Scientist: The target is a bacterial acyl carrier protein.
Target sequence: MLEETIKSLTCQTLKIRPEVYSEELGAGDVPEWDSLGHMNLLMATERHFGIAFDVGDSIEIETIGDLVEMVRKYTASGAPPG
Starting antibody, heavy-chain and light-chain variable domains: VH: EVQLVESGGGLVQPGGSLRLSCAASEFTVSSFSMSWVRQAPGKGLEWVSVITVLGFILYADSVKGRFTISRDSSKNTLYLQMNSLRAEDTAVYYCARSRRRRYMAYWGQGTLVTVSS VL: DIQMTQPPSPLFASVGDRVTITCRASQSIGTKLAWYQQKPGKAPKLLIYKASTLLSGVPSRFSGSGSETEFTLTISSLQPDDFATYYCQQAKKLPRTFGQGTKVEIK

Co-folded model of the target and the binder:
């Protein structure tokens, strides 16, 4: 399921325990989710799902909920129109 | 307790400049998304600008190119440099600490900027 | 930009009344909505985020509901401290936008 995959990617990439994870978790909420962690998470997500977030959409990703919504958007349409 | 204290407001002529400061206590300004929100006398709230944890910056169209948000971690202070001020910029300016970039959970008491000839 | 519409002010009420304030978004925002209380000469105070989640320390007489485009703030039994202006704010997109406010005044 999409949410379970994103949970696995997030915990693995950020090196955080599953009990810290929630859709409310956001950049800066834990020390592991700093600027480098954020970039690594977005890149790992793009790589896994075969997608590429445009700049406008990337700016809107701050929380896990944002990431889930954005992955749904990009995987439902295949790739951004352009 | 988390506190935000704005300063630097005052009376200024159109075309002038002011720099607002927001001193933070009990947290580090660079660890949270920080916003400026303004309220013209007798009017509602208008979001002005944000600087995110990761350093991304966005402005309302009404101030873009004239206002600059910044922060100084060594002084634990958020700033708003306001240039080319107009009468419609007259407002109480609040700084706020956002919860997850979305919700302004902590607010200062505001500083009044009056732009009048 | 997402426009937020609140009903005309003021809304007159008495202590003990059940007060309902509505907010409409010009497009779907899911549950990404906040409610703020503001008293004259004071900064706004966050009451509710995610449409229905009370901030710690907010009295339980406040509740929020709704999703997508229609949202409601409810005060179950109005207290003297609750006479104030209430703003909704969408949190779906930048720029963040606010409703024009609904002032609750004593009847």
């Amino acid at each position: 399921m999409l949410e379970e995959t994103i949970k696995s990617l997030t915990c693995q990439t950020l090196k955080i325990r599953p009990e810290v994870y929630s859709e409310e978790l956001g950049a800066g909420d834990v020390p592991e989710w700093d600027s480098l962690g954020h970039m690594n998470l977005l890149m790992a997500t793009e790589r896994h799902f075969g997608i590429a977030f445009d700049v406008g959409d990337s700016i809107e990703i701050e929380t896990i909920g944002d990431l889930v919504e954005m992955v749904r958007k990009y995987t439902a349409s295949g790739a951004p129109p352009g | 307790e988390v506190q935000l204290v704005e300063s630097g407001g005052g009376l200024v002529q159109p075309g002038g400049s002011l720099r607002l400061s927001c001193a933070a206590s009990e947290f580090t300004v660079s660890s949270f998304s920080m916003s400026w929100v303004r309220q013209a006398p007798g009017k509602g709230l208008e979001w002005v600008s944000v600087i995110t944890v990761l350093g991304f910056i966005l402005y309302a169209d009404s101030v873009k190119g004239r206002f600059t948000i910044s922060r100084d971690s060594s002084k634990n202070t958020l700033y708003l440099q306001m240039n080319s001020l107009r009468a419609e910029d007259t407002a109480v300016y609040y700084c706020a600490r956002s919860r997850r970039r979305r919700y302004m959970a902590y607010w200062g008491q505001g500083t009044l900027v009056t732009v009048s000839s | 930009d997402i426009q937020m519409t609140q009903p005309p002010s003021p809304l007159f009420a008495s202590v003990g009344d059940r007060v309902t304030i509505t907010c409409r978004a010009s497009q779907s925002i899911g549950t990404k909505l906040a409610w703020y209380q503001q008293k004259p000469g004071k900064a706004p105070k966050l009451l509710i985020y995610k449409a229905s989640t009370l901030l710690s320390g907010v009295p339980s007489r406040f509740s929020g509901s709704g999703s997508e485009t229609e949202f409601t703030l409810t005060i179950s039994s109005l207290q003297p401290d609750d006479f104030a202006t209430y703003y909704c704010q969408q949190a779906k997109k930048l720029p963040r936008t606010f409703g024009q406010g609904t002032k609750v005044e004593i009847k």
Every structure and binding effect discussed here is a computer prediction; none has been measured. The first round changes heavy-chain Arg99 to Trp and light-chain Leu94 to Tyr. Neither old residue holds a steady contact with the target. Were the binder to carry both edits, how would it be predicted to fare against the starting design?

Colleague: Likely better, so both edits carry forward in the best design so far. Light-chain Tyr94 now packs against the target's Glu60, makes a backbone hydrogen bond to it, and hydrogen-bonds to Glu62. Trp99 still makes no steady contact. Tyrosine probably helps by offering both an aromatic ring and a polar group, though the edits came as a pair.

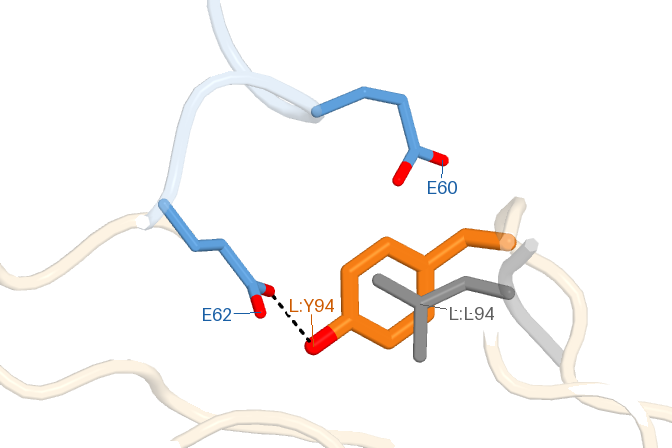
Light-chain Leu94 to Tyr, with the old side chain in gray, the new one in orange and the target's Glu60 and Glu62 in blue. Each close-up shows one of several predicted models, with close polar atoms joined by dashes; some don't hold up in repeat predictions, and the text doesn't count them.

Scientist: Next, heavy-chain Arg101 to Glu with light-chain Lys93 to Arg. Arg101 packs on the target's Gly26, Ala27 and Thr63, its side chain hydrogen-bonds to the backbone of Gly26 and Ala27, and it forms a salt bridge with Asp29. Lys93 packs on Glu60. How does the pair look for predicted binding?

Colleague: Poor; predicted binding deteriorates badly, and the best design so far stands. The model can't place this variant reliably, so its new contacts can't be read. One plausible cause is the reversed charge at 101, which would put Glu where Arg had paired with acidic Asp29. Lys93 to Arg keeps its charge, but its share isn't isolated.

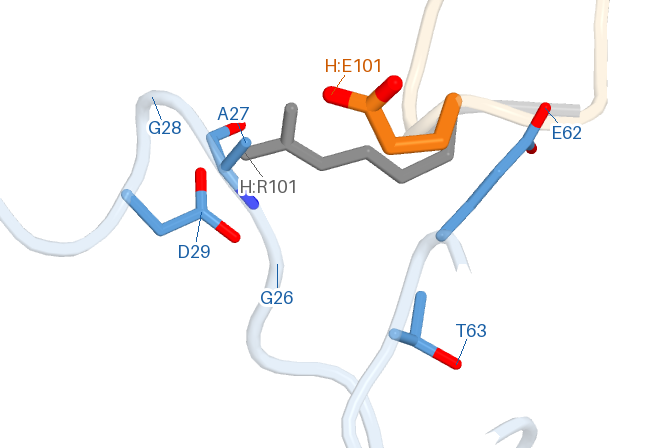
Heavy-chain Arg101 to Glu, laid onto the earlier design's pose, with the target's Gly26, Ala27, Gly28, Asp29, Glu62 and Thr63.

Scientist: Now two heavy-chain edits, Leu54 to Arg and Leu58 to Tyr. Leu54 packs on the target's Ala27, Asp34 and His38, and Leu58 on Ile59. Does the variant gain or lose predicted affinity?

Colleague: It loses a great deal, by prediction, and neither edit is kept. Again there is no dependable pose. Arg54 would bring a charge to a spot where leucine makes largely apolar contact, which may be costly, but Tyr58 could contribute too.

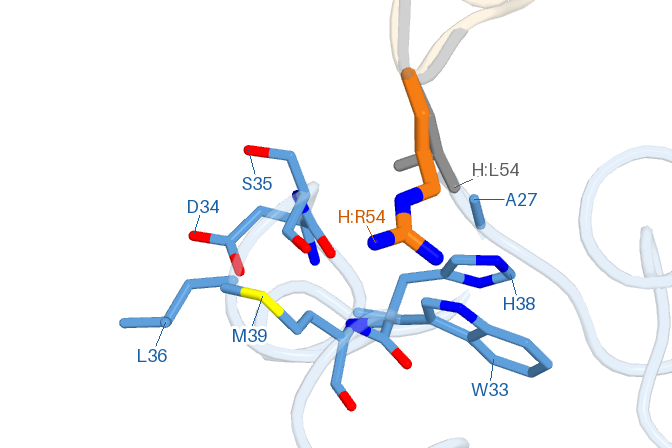
Heavy-chain Leu54 to Arg, laid onto the earlier design's pose, with the target's Ala27, Trp33, Asp34, Ser35, Leu36, His38 and Met39.

Scientist: Take heavy-chain Phe56 to Leu and light-chain Lys93 to Tyr. Phe56 packs on the target's His38 and Ile59; Lys93 packs on Glu60. True or false: relative to the best design so far, this round is predicted to favor binding?

Colleague: False; it is predicted to weaken binding, so Phe56 and Lys93 stay. Leu56 keeps Ile59 but loses His38, while Tyr93 still packs on Glu60. Heavy-chain Val53 also lets go of Ala27. The smaller, non-aromatic leucine probably covers less of the target, though the round doesn't separate the two edits.

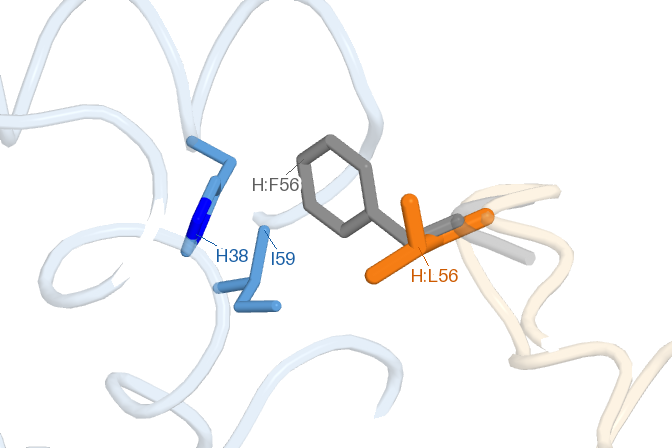
Heavy-chain Phe56 to Leu, with the target's His38 and Ile59.

Scientist: What's the predicted verdict on heavy-chain Val53 to Ala with Leu54 to Met? Val53 packs on the target's Ala27, and Leu54 on Ala27, Asp34 and His38.

Colleague: Unfavourable, with weaker predicted binding; the best design so far is unchanged. Met54 holds all of leucine's contacts and adds Ser35, but Ala53 only grazes Ser35, and Phe56 loses His38. Alanine's smaller side chain may leave less apolar surface in contact, but the blame can't be assigned to one edit.

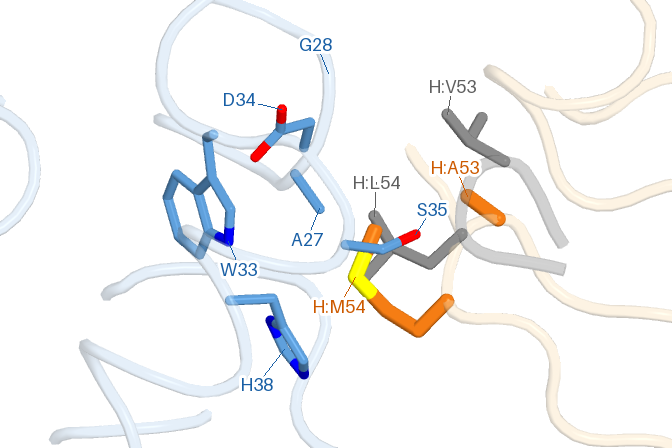
Heavy-chain Val53 to Ala and Leu54 to Met, with the target's Ala27, Gly28, Trp33, Asp34, Ser35 and His38.

Scientist: On the light chain, Tyr94 to Ser and Arg96 to Thr. Tyr94 packs on the target's Glu60, hydrogen-bonds to it through its backbone, and hydrogen-bonds to Glu62. Arg96 forms salt bridges with Glu60 and Glu62. Were the binder to carry both, how would it be expected to fare?

Colleague: Likely on par with the best design so far, which is retained. Ser94 keeps the backbone bond and adds a hydrogen bond to Glu60, while Thr96 has no steady contact. The whole pose shifts: heavy-chain Phe32 meets Gly28, Ser33 bonds to Glu62 and Val53 meets Ser35, while Leu54 loses Ala27 and Asp34, and Phe56 loses His38. Those gains may offset the lost charge pairing.

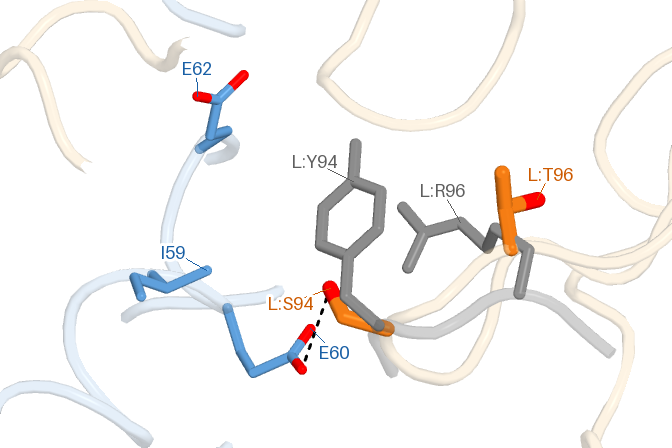
Light-chain Tyr94 to Ser and Arg96 to Thr, with the target's Ile59, Glu60 and Glu62.

Scientist: Back to the heavy chain: Arg100 to Lys and Arg102 to Phe. Arg100 forms a salt bridge with the target's Glu24. Arg102 forms one with Asp66, and its side chain hydrogen-bonds to the backbone of Glu60. How does this look for predicted binding?

Colleague: Poor; binding is predicted to weaken, and both arginines stay. Lys100 finds no steady contact, and Phe102 packs on Glu62 instead. Arg101 loses Thr63, and light-chain Lys32 loses its salt bridge with Glu69. Uncharged phenylalanine can't pair with Asp66, a likely part of the loss.

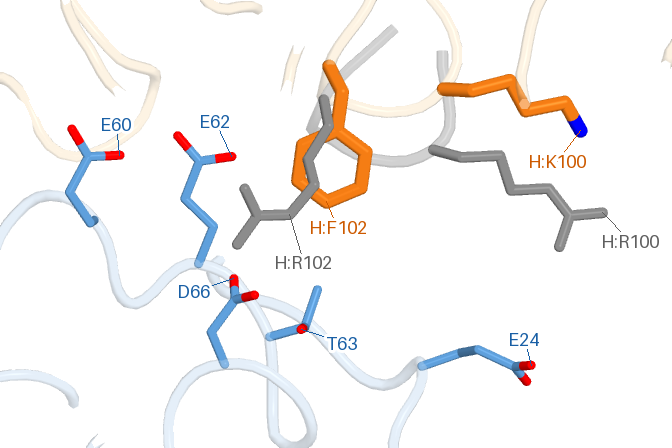
Heavy-chain Arg100 to Lys and Arg102 to Phe, with the target's Glu24, Glu60, Glu62, Thr63 and Asp66.

Scientist: Then heavy-chain Trp99 to Tyr and light-chain Lys92 to Leu. Trp99 has no steady contact, and Lys92 only grazes the target's Glu60. Does this gain or lose predicted affinity?

Colleague: It gains, by prediction, and both edits join the best design so far. Yet Tyr99 still has no steady contact, Leu92 still only grazes Glu60, and Val53 loses its packing on Ala27. The contacts don't explain the improvement.

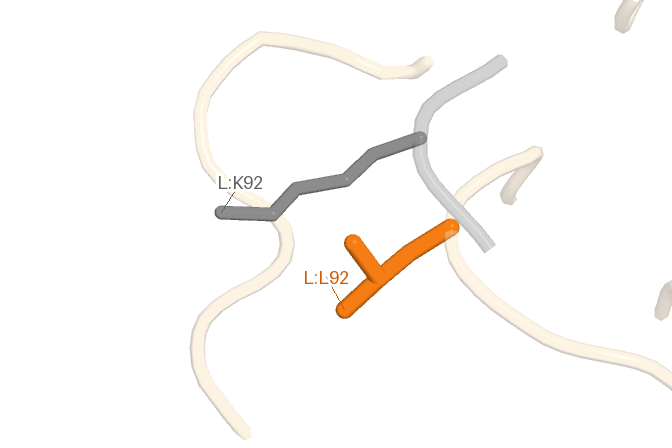
Light-chain Lys92 to Leu, with no target residue close enough to be drawn.

Scientist: Heavy-chain Val53 to Trp with Leu54 to Ile. Val53 now just brushes the target's Ala27; Leu54 packs on Ala27, Asp34 and His38. True or false: this round is predicted to favor binding?

Colleague: False; it is predicted to disfavor binding strongly, and neither edit is adopted. No reliable pose emerges. Tryptophan is far bulkier than valine and may crowd the site, but the change at 54 is tangled up with it.

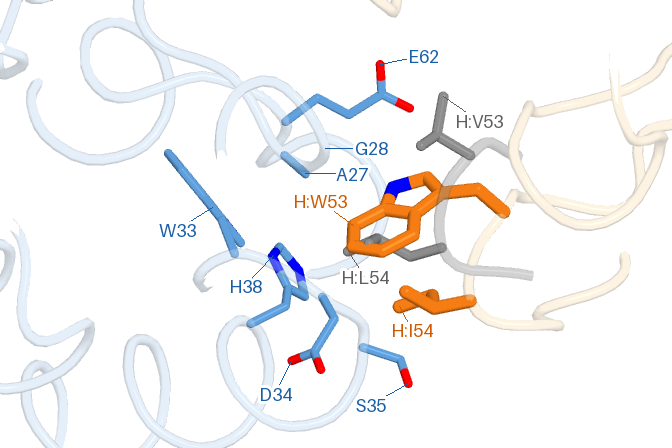
Heavy-chain Val53 to Trp and Leu54 to Ile, with the target's Ala27, Gly28, Trp33, Asp34, Ser35, His38 and Glu62.

Scientist: What's the predicted verdict on heavy-chain Phe32 to His and Arg102 to Lys? Phe32 has no steady contact. Arg102 forms salt bridges with the target's Glu60 and Asp66, and its side chain bonds to the backbone of Glu60.

Colleague: Favourable: predicted binding improves, and both edits carry forward. Lys102 keeps those contacts and adds a salt bridge with Glu62; His32 touches nothing steadily. Elsewhere, Ser33 bonds to Glu62, Leu54's backbone to Ser35, and light-chain Lys32 pairs with Asp66. Keeping a positive charge among these acids probably matters, though His32's share is unknown.

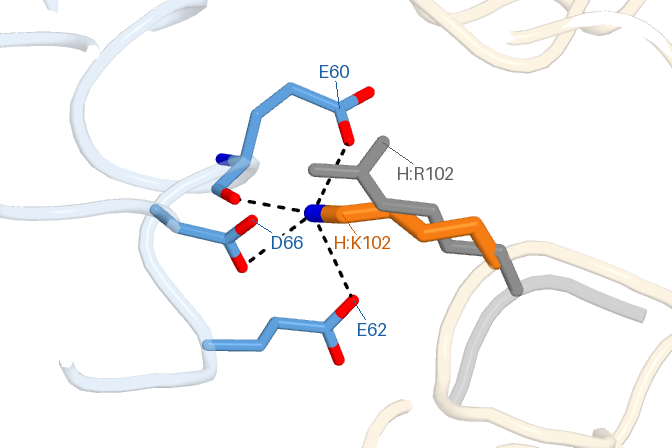
Heavy-chain Arg102 to Lys, with the target's Glu60, Glu62 and Asp66.

Scientist: Heavy-chain Leu54 to Tyr and Arg101 to Lys. Leu54 packs on the target's Ala27, Asp34 and His38, with its backbone bonded to Ser35. Arg101 packs on Gly26, Glu62 and Thr63, bonds to Ala27's backbone and pairs with Asp29. How would this be predicted to fare?

Colleague: Likely far worse than the best design so far, which stays put. Lys101 keeps Arg101's contacts and also packs on Ala27. Tyr54 keeps Ala27 and His38 and packs on Ser35, but loses Asp34 and the backbone bond. Ser33 loses Glu62 and Phe56 loses His38, while light-chain Lys50 gains a salt bridge with Glu24. Tyrosine's bulk may fit poorly at 54, but the contacts alone hardly account for so large a drop.

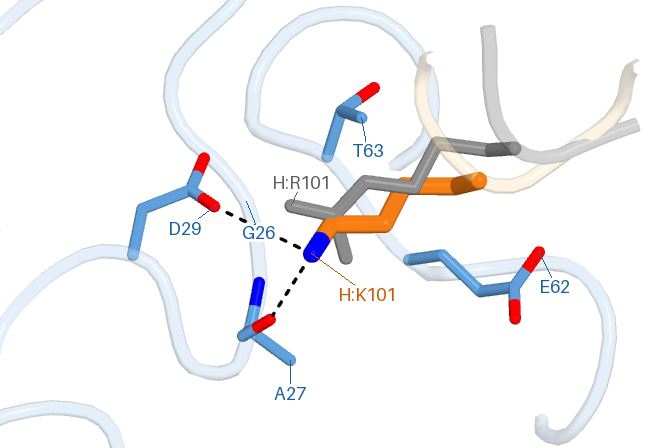
Heavy-chain Arg101 to Lys, with the target's Gly26, Ala27, Asp29, Glu62 and Thr63.

Scientist: Now heavy-chain Arg101 to Gly, giving up all those Arg101 contacts, and Ala105 to Glu, where alanine has none. How does that look for predicted binding?

Colleague: Promising: binding is predicted to improve, and both edits are carried forward. Gly101 and Glu105 make no steady contact. Instead, Arg100 packs on Gly26 and bonds to Ala27's backbone, and Thr52 packs on Glu62. Ser33's bond to Glu62, Leu54's backbone bond and Lys102's bond to Glu60's backbone disappear. Perhaps Arg100 takes over much of what Arg101 did, still supplying positive charge.

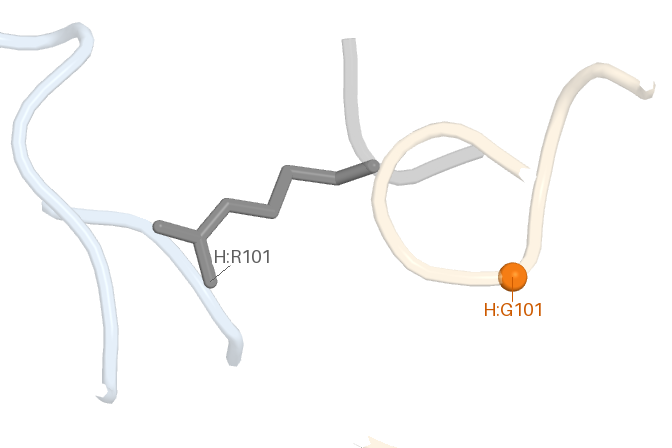
Heavy-chain Arg101 to Gly, with the old binder laid onto the new pose and no target residue close enough to be drawn.

Scientist: Heavy-chain Leu54 to Phe and light-chain Lys93 to Phe. Leu54 packs on the target's Ala27, Asp34, Ser35 and His38; Lys93 barely reaches Glu60. Is predicted affinity gained or lost?

Colleague: Lost, by prediction, so both edits are dropped. Phe54 actually reaches further, adding Trp33, Glu62 and a backbone bond to Ser35, and Phe93 still barely reaches Glu60. Ser33 and Val53 gain contacts too. But Thr52 loses Glu62, and Arg100 loses Gly26 and its bond to Ala27's backbone. The larger ring may disturb its neighbours.

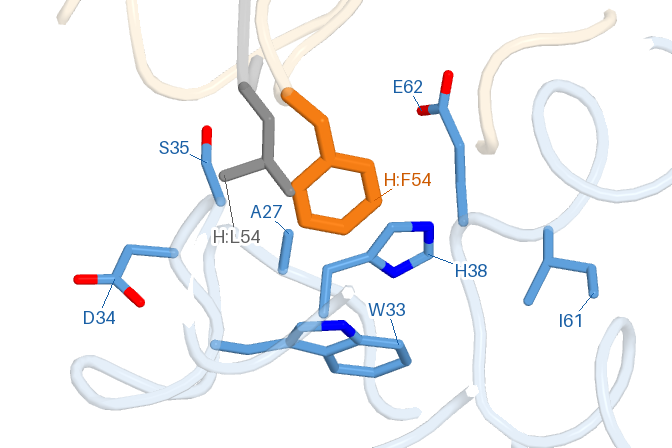
Heavy-chain Leu54 to Phe, with the target's Ala27, Trp33, Asp34, Ser35, His38, Ile61 and Glu62.

Scientist: Heavy-chain Ser31 to Lys and Met104 to Phe, neither old residue in steady contact. True or false: this is predicted to favor binding?

Colleague: False; predicted binding is about the same, and the best design so far is kept. Lys31 only skims the target's Gly28, and Phe104 touches nothing steadily. Ser33, Leu54 and Phe56 gain contacts, while Thr52 and Arg100 lose some, including Arg100's salt bridge with Glu62. These changes may roughly cancel.

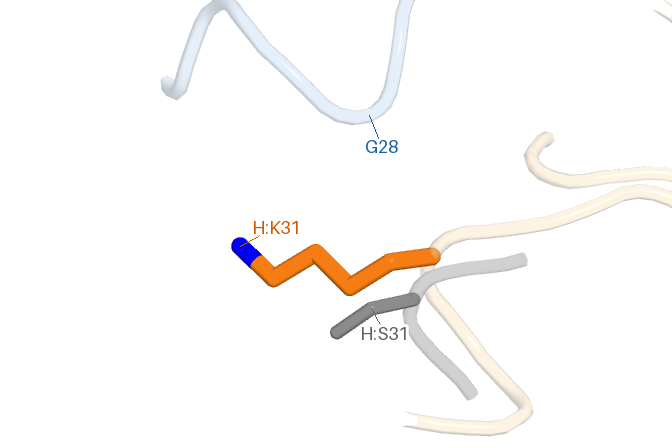
Heavy-chain Ser31 to Lys, with the target's Gly28.

Scientist: What's the predicted verdict on heavy-chain Leu54 to Ser with Lys102 to Arg? Leu54 packs on the target's Ala27, Asp34, Ser35 and His38; Lys102 pairs with Asp66.

Colleague: Unfavourable, with weaker predicted binding; Leu54 and Lys102 remain. Ser54 keeps only His38. Arg102 holds Asp66 and adds Glu60, but Arg100 loses Gly26 and Ala27's backbone. Small, polar serine probably can't replace leucine's apolar packing.

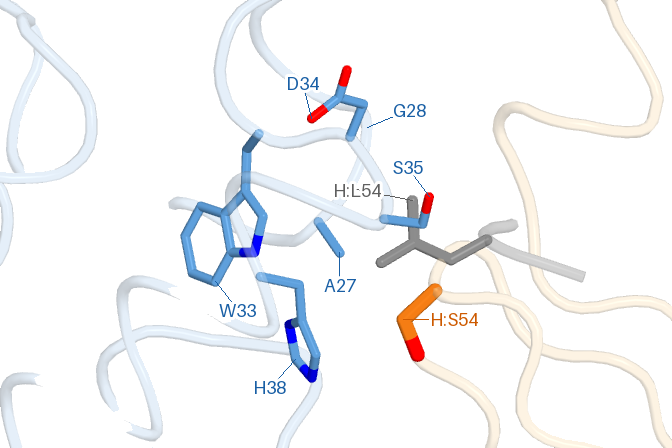
Heavy-chain Leu54 to Ser, with the target's Ala27, Gly28, Trp33, Asp34, Ser35 and His38.

Scientist: Heavy-chain Leu54 to Lys and Tyr99 to Asn. Leu54's contacts are as before, and Tyr99 just grazes the target's Thr63. How would the pair be predicted to fare?

Colleague: Likely far worse than the best design so far, which holds. No pose can be trusted. A charged lysine in leucine's place is a plausible cause, but Asn99 changed alongside it.

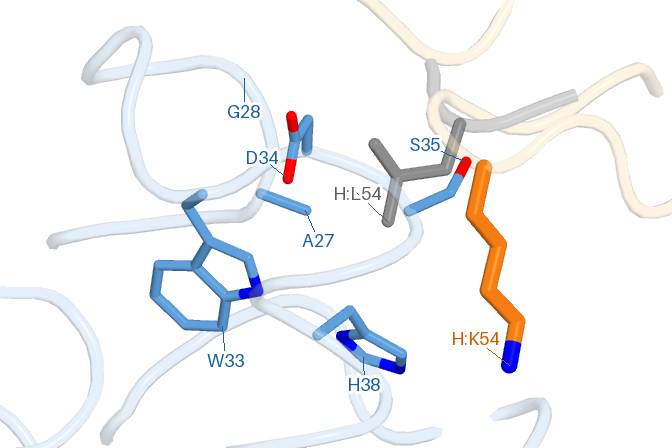
Heavy-chain Leu54 to Lys, with the target's Ala27, Gly28, Trp33, Asp34, Ser35 and His38.

Scientist: Heavy-chain Arg100 to Lys and light-chain Tyr94 to Arg. Arg100 packs on the target's Gly26, Glu62 and Thr63, bonds to Ala27's backbone and pairs with Asp29 and Glu62. Tyr94 packs on Ile59 and Glu60, with a backbone bond to Glu60. How does this look for predicted binding?

Colleague: Poor; predicted binding weakens, and neither edit is kept. Lys100 retains only Asp29 and Thr63. Arg94 gains salt bridges with Glu60 and Glu62 but loses Ile59. Lysine has the right charge, yet seems unable to match arginine's wider set of contacts.

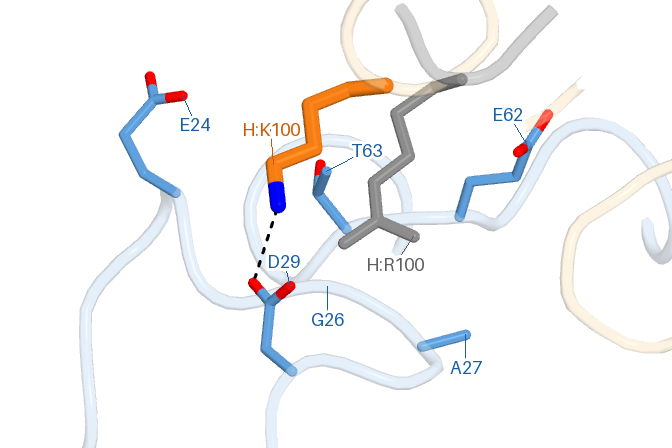
Heavy-chain Arg100 to Lys, with the target's Glu24, Gly26, Ala27, Asp29, Glu62 and Thr63.

Scientist: And heavy-chain Leu54 to Phe with Arg100 to Leu, both starting from the contacts just described? Is predicted affinity gained or lost?

Colleague: Lost, by prediction, and the best design so far is unchanged. Phe54 again adds Trp33, Glu62 and the backbone bond to Ser35, but Leu100 keeps only Thr63. An uncharged leucine can't pair with Asp29 or Glu62, a likely cost.

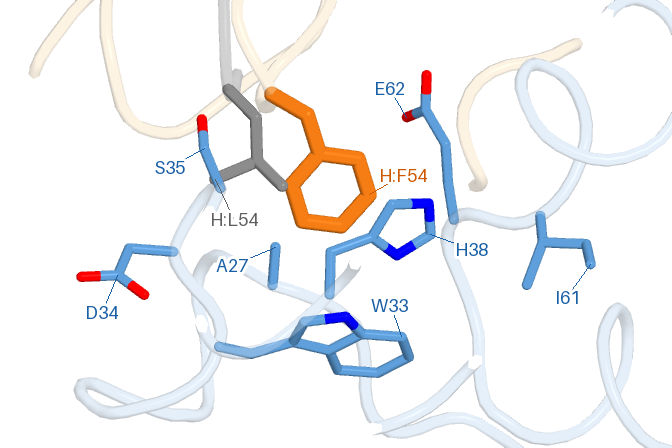
Heavy-chain Leu54 to Phe, with the target's Ala27, Trp33, Asp34, Ser35, His38, Ile61 and Glu62.

Scientist: So which design ends up on top?

Colleague: The one from the round with Arg101 to Gly and Ala105 to Glu. It is predicted to bind far better than the starting design.
Final design: VH: EVQLVESGGGLVQPGGSLRLSCAASEFTVSSHSMSWVRQAPGKGLEWVSVITVLGFILYADSVKGRFTISRDSSKNTLYLQMNSLRAEDTAVYYCARSYRGKYMEYWGQGTLVTVSS VL: DIQMTQPPSPLFASVGDRVTITCRASQSIGTKLAWYQQKPGKAPKLLIYKASTLLSGVPSRFSGSGSETEFTLTISSLQPDDFATYYCQQALKYPRTFGQGTKVEIK

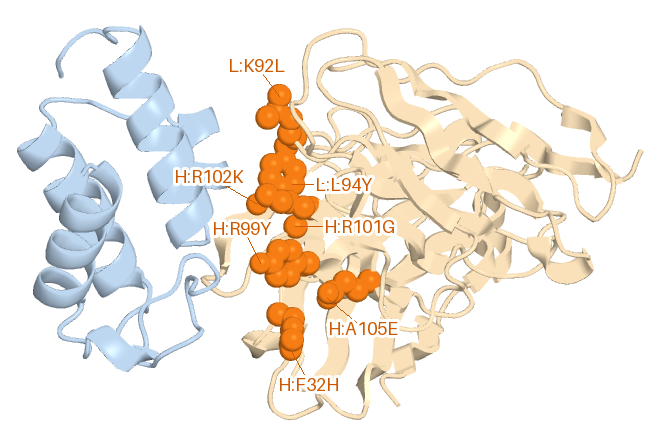
The whole final complex, target in pale blue and binder in pale orange, with the side chains that differ from the start as orange spheres.

Scientist: What does this target want from a binder?

Colleague: The predictions favor apolar packing flanked by positive charge. On the heavy chain, Leu54 sits against Ala27, Asp34, Ser35 and His38, and every replacement tried there, whether charged, polar, aromatic or merely a different aliphatic, came out worse, though always with a partner edit. Phe56 and Leu58 extend that packing to His38 and Ile59.

Around it, the target's acids call for basic side chains: heavy-chain Arg100 for Asp29 and Glu62, Lys102 for Asp66, and light-chain Lys32 and Arg96 for Glu69 and Glu60. At 100, arginine looks better than lysine or leucine; at 102, lysine or arginine can pair with Asp66, while phenylalanine can't. Light-chain Tyr94 adds packing on Ile59 and Glu60, but the Ser94 and Thr96 pair was predicted to do equally well in an earlier background, so that corner may tolerate change.

Avoid an acidic residue at heavy-chain 101, and be wary of charge at 54 or great bulk at 53. Glycine is acceptable at 101 when Arg100 covers the loop. And don't judge by contacts alone: Phe54 reached more of the target and still ranked lower.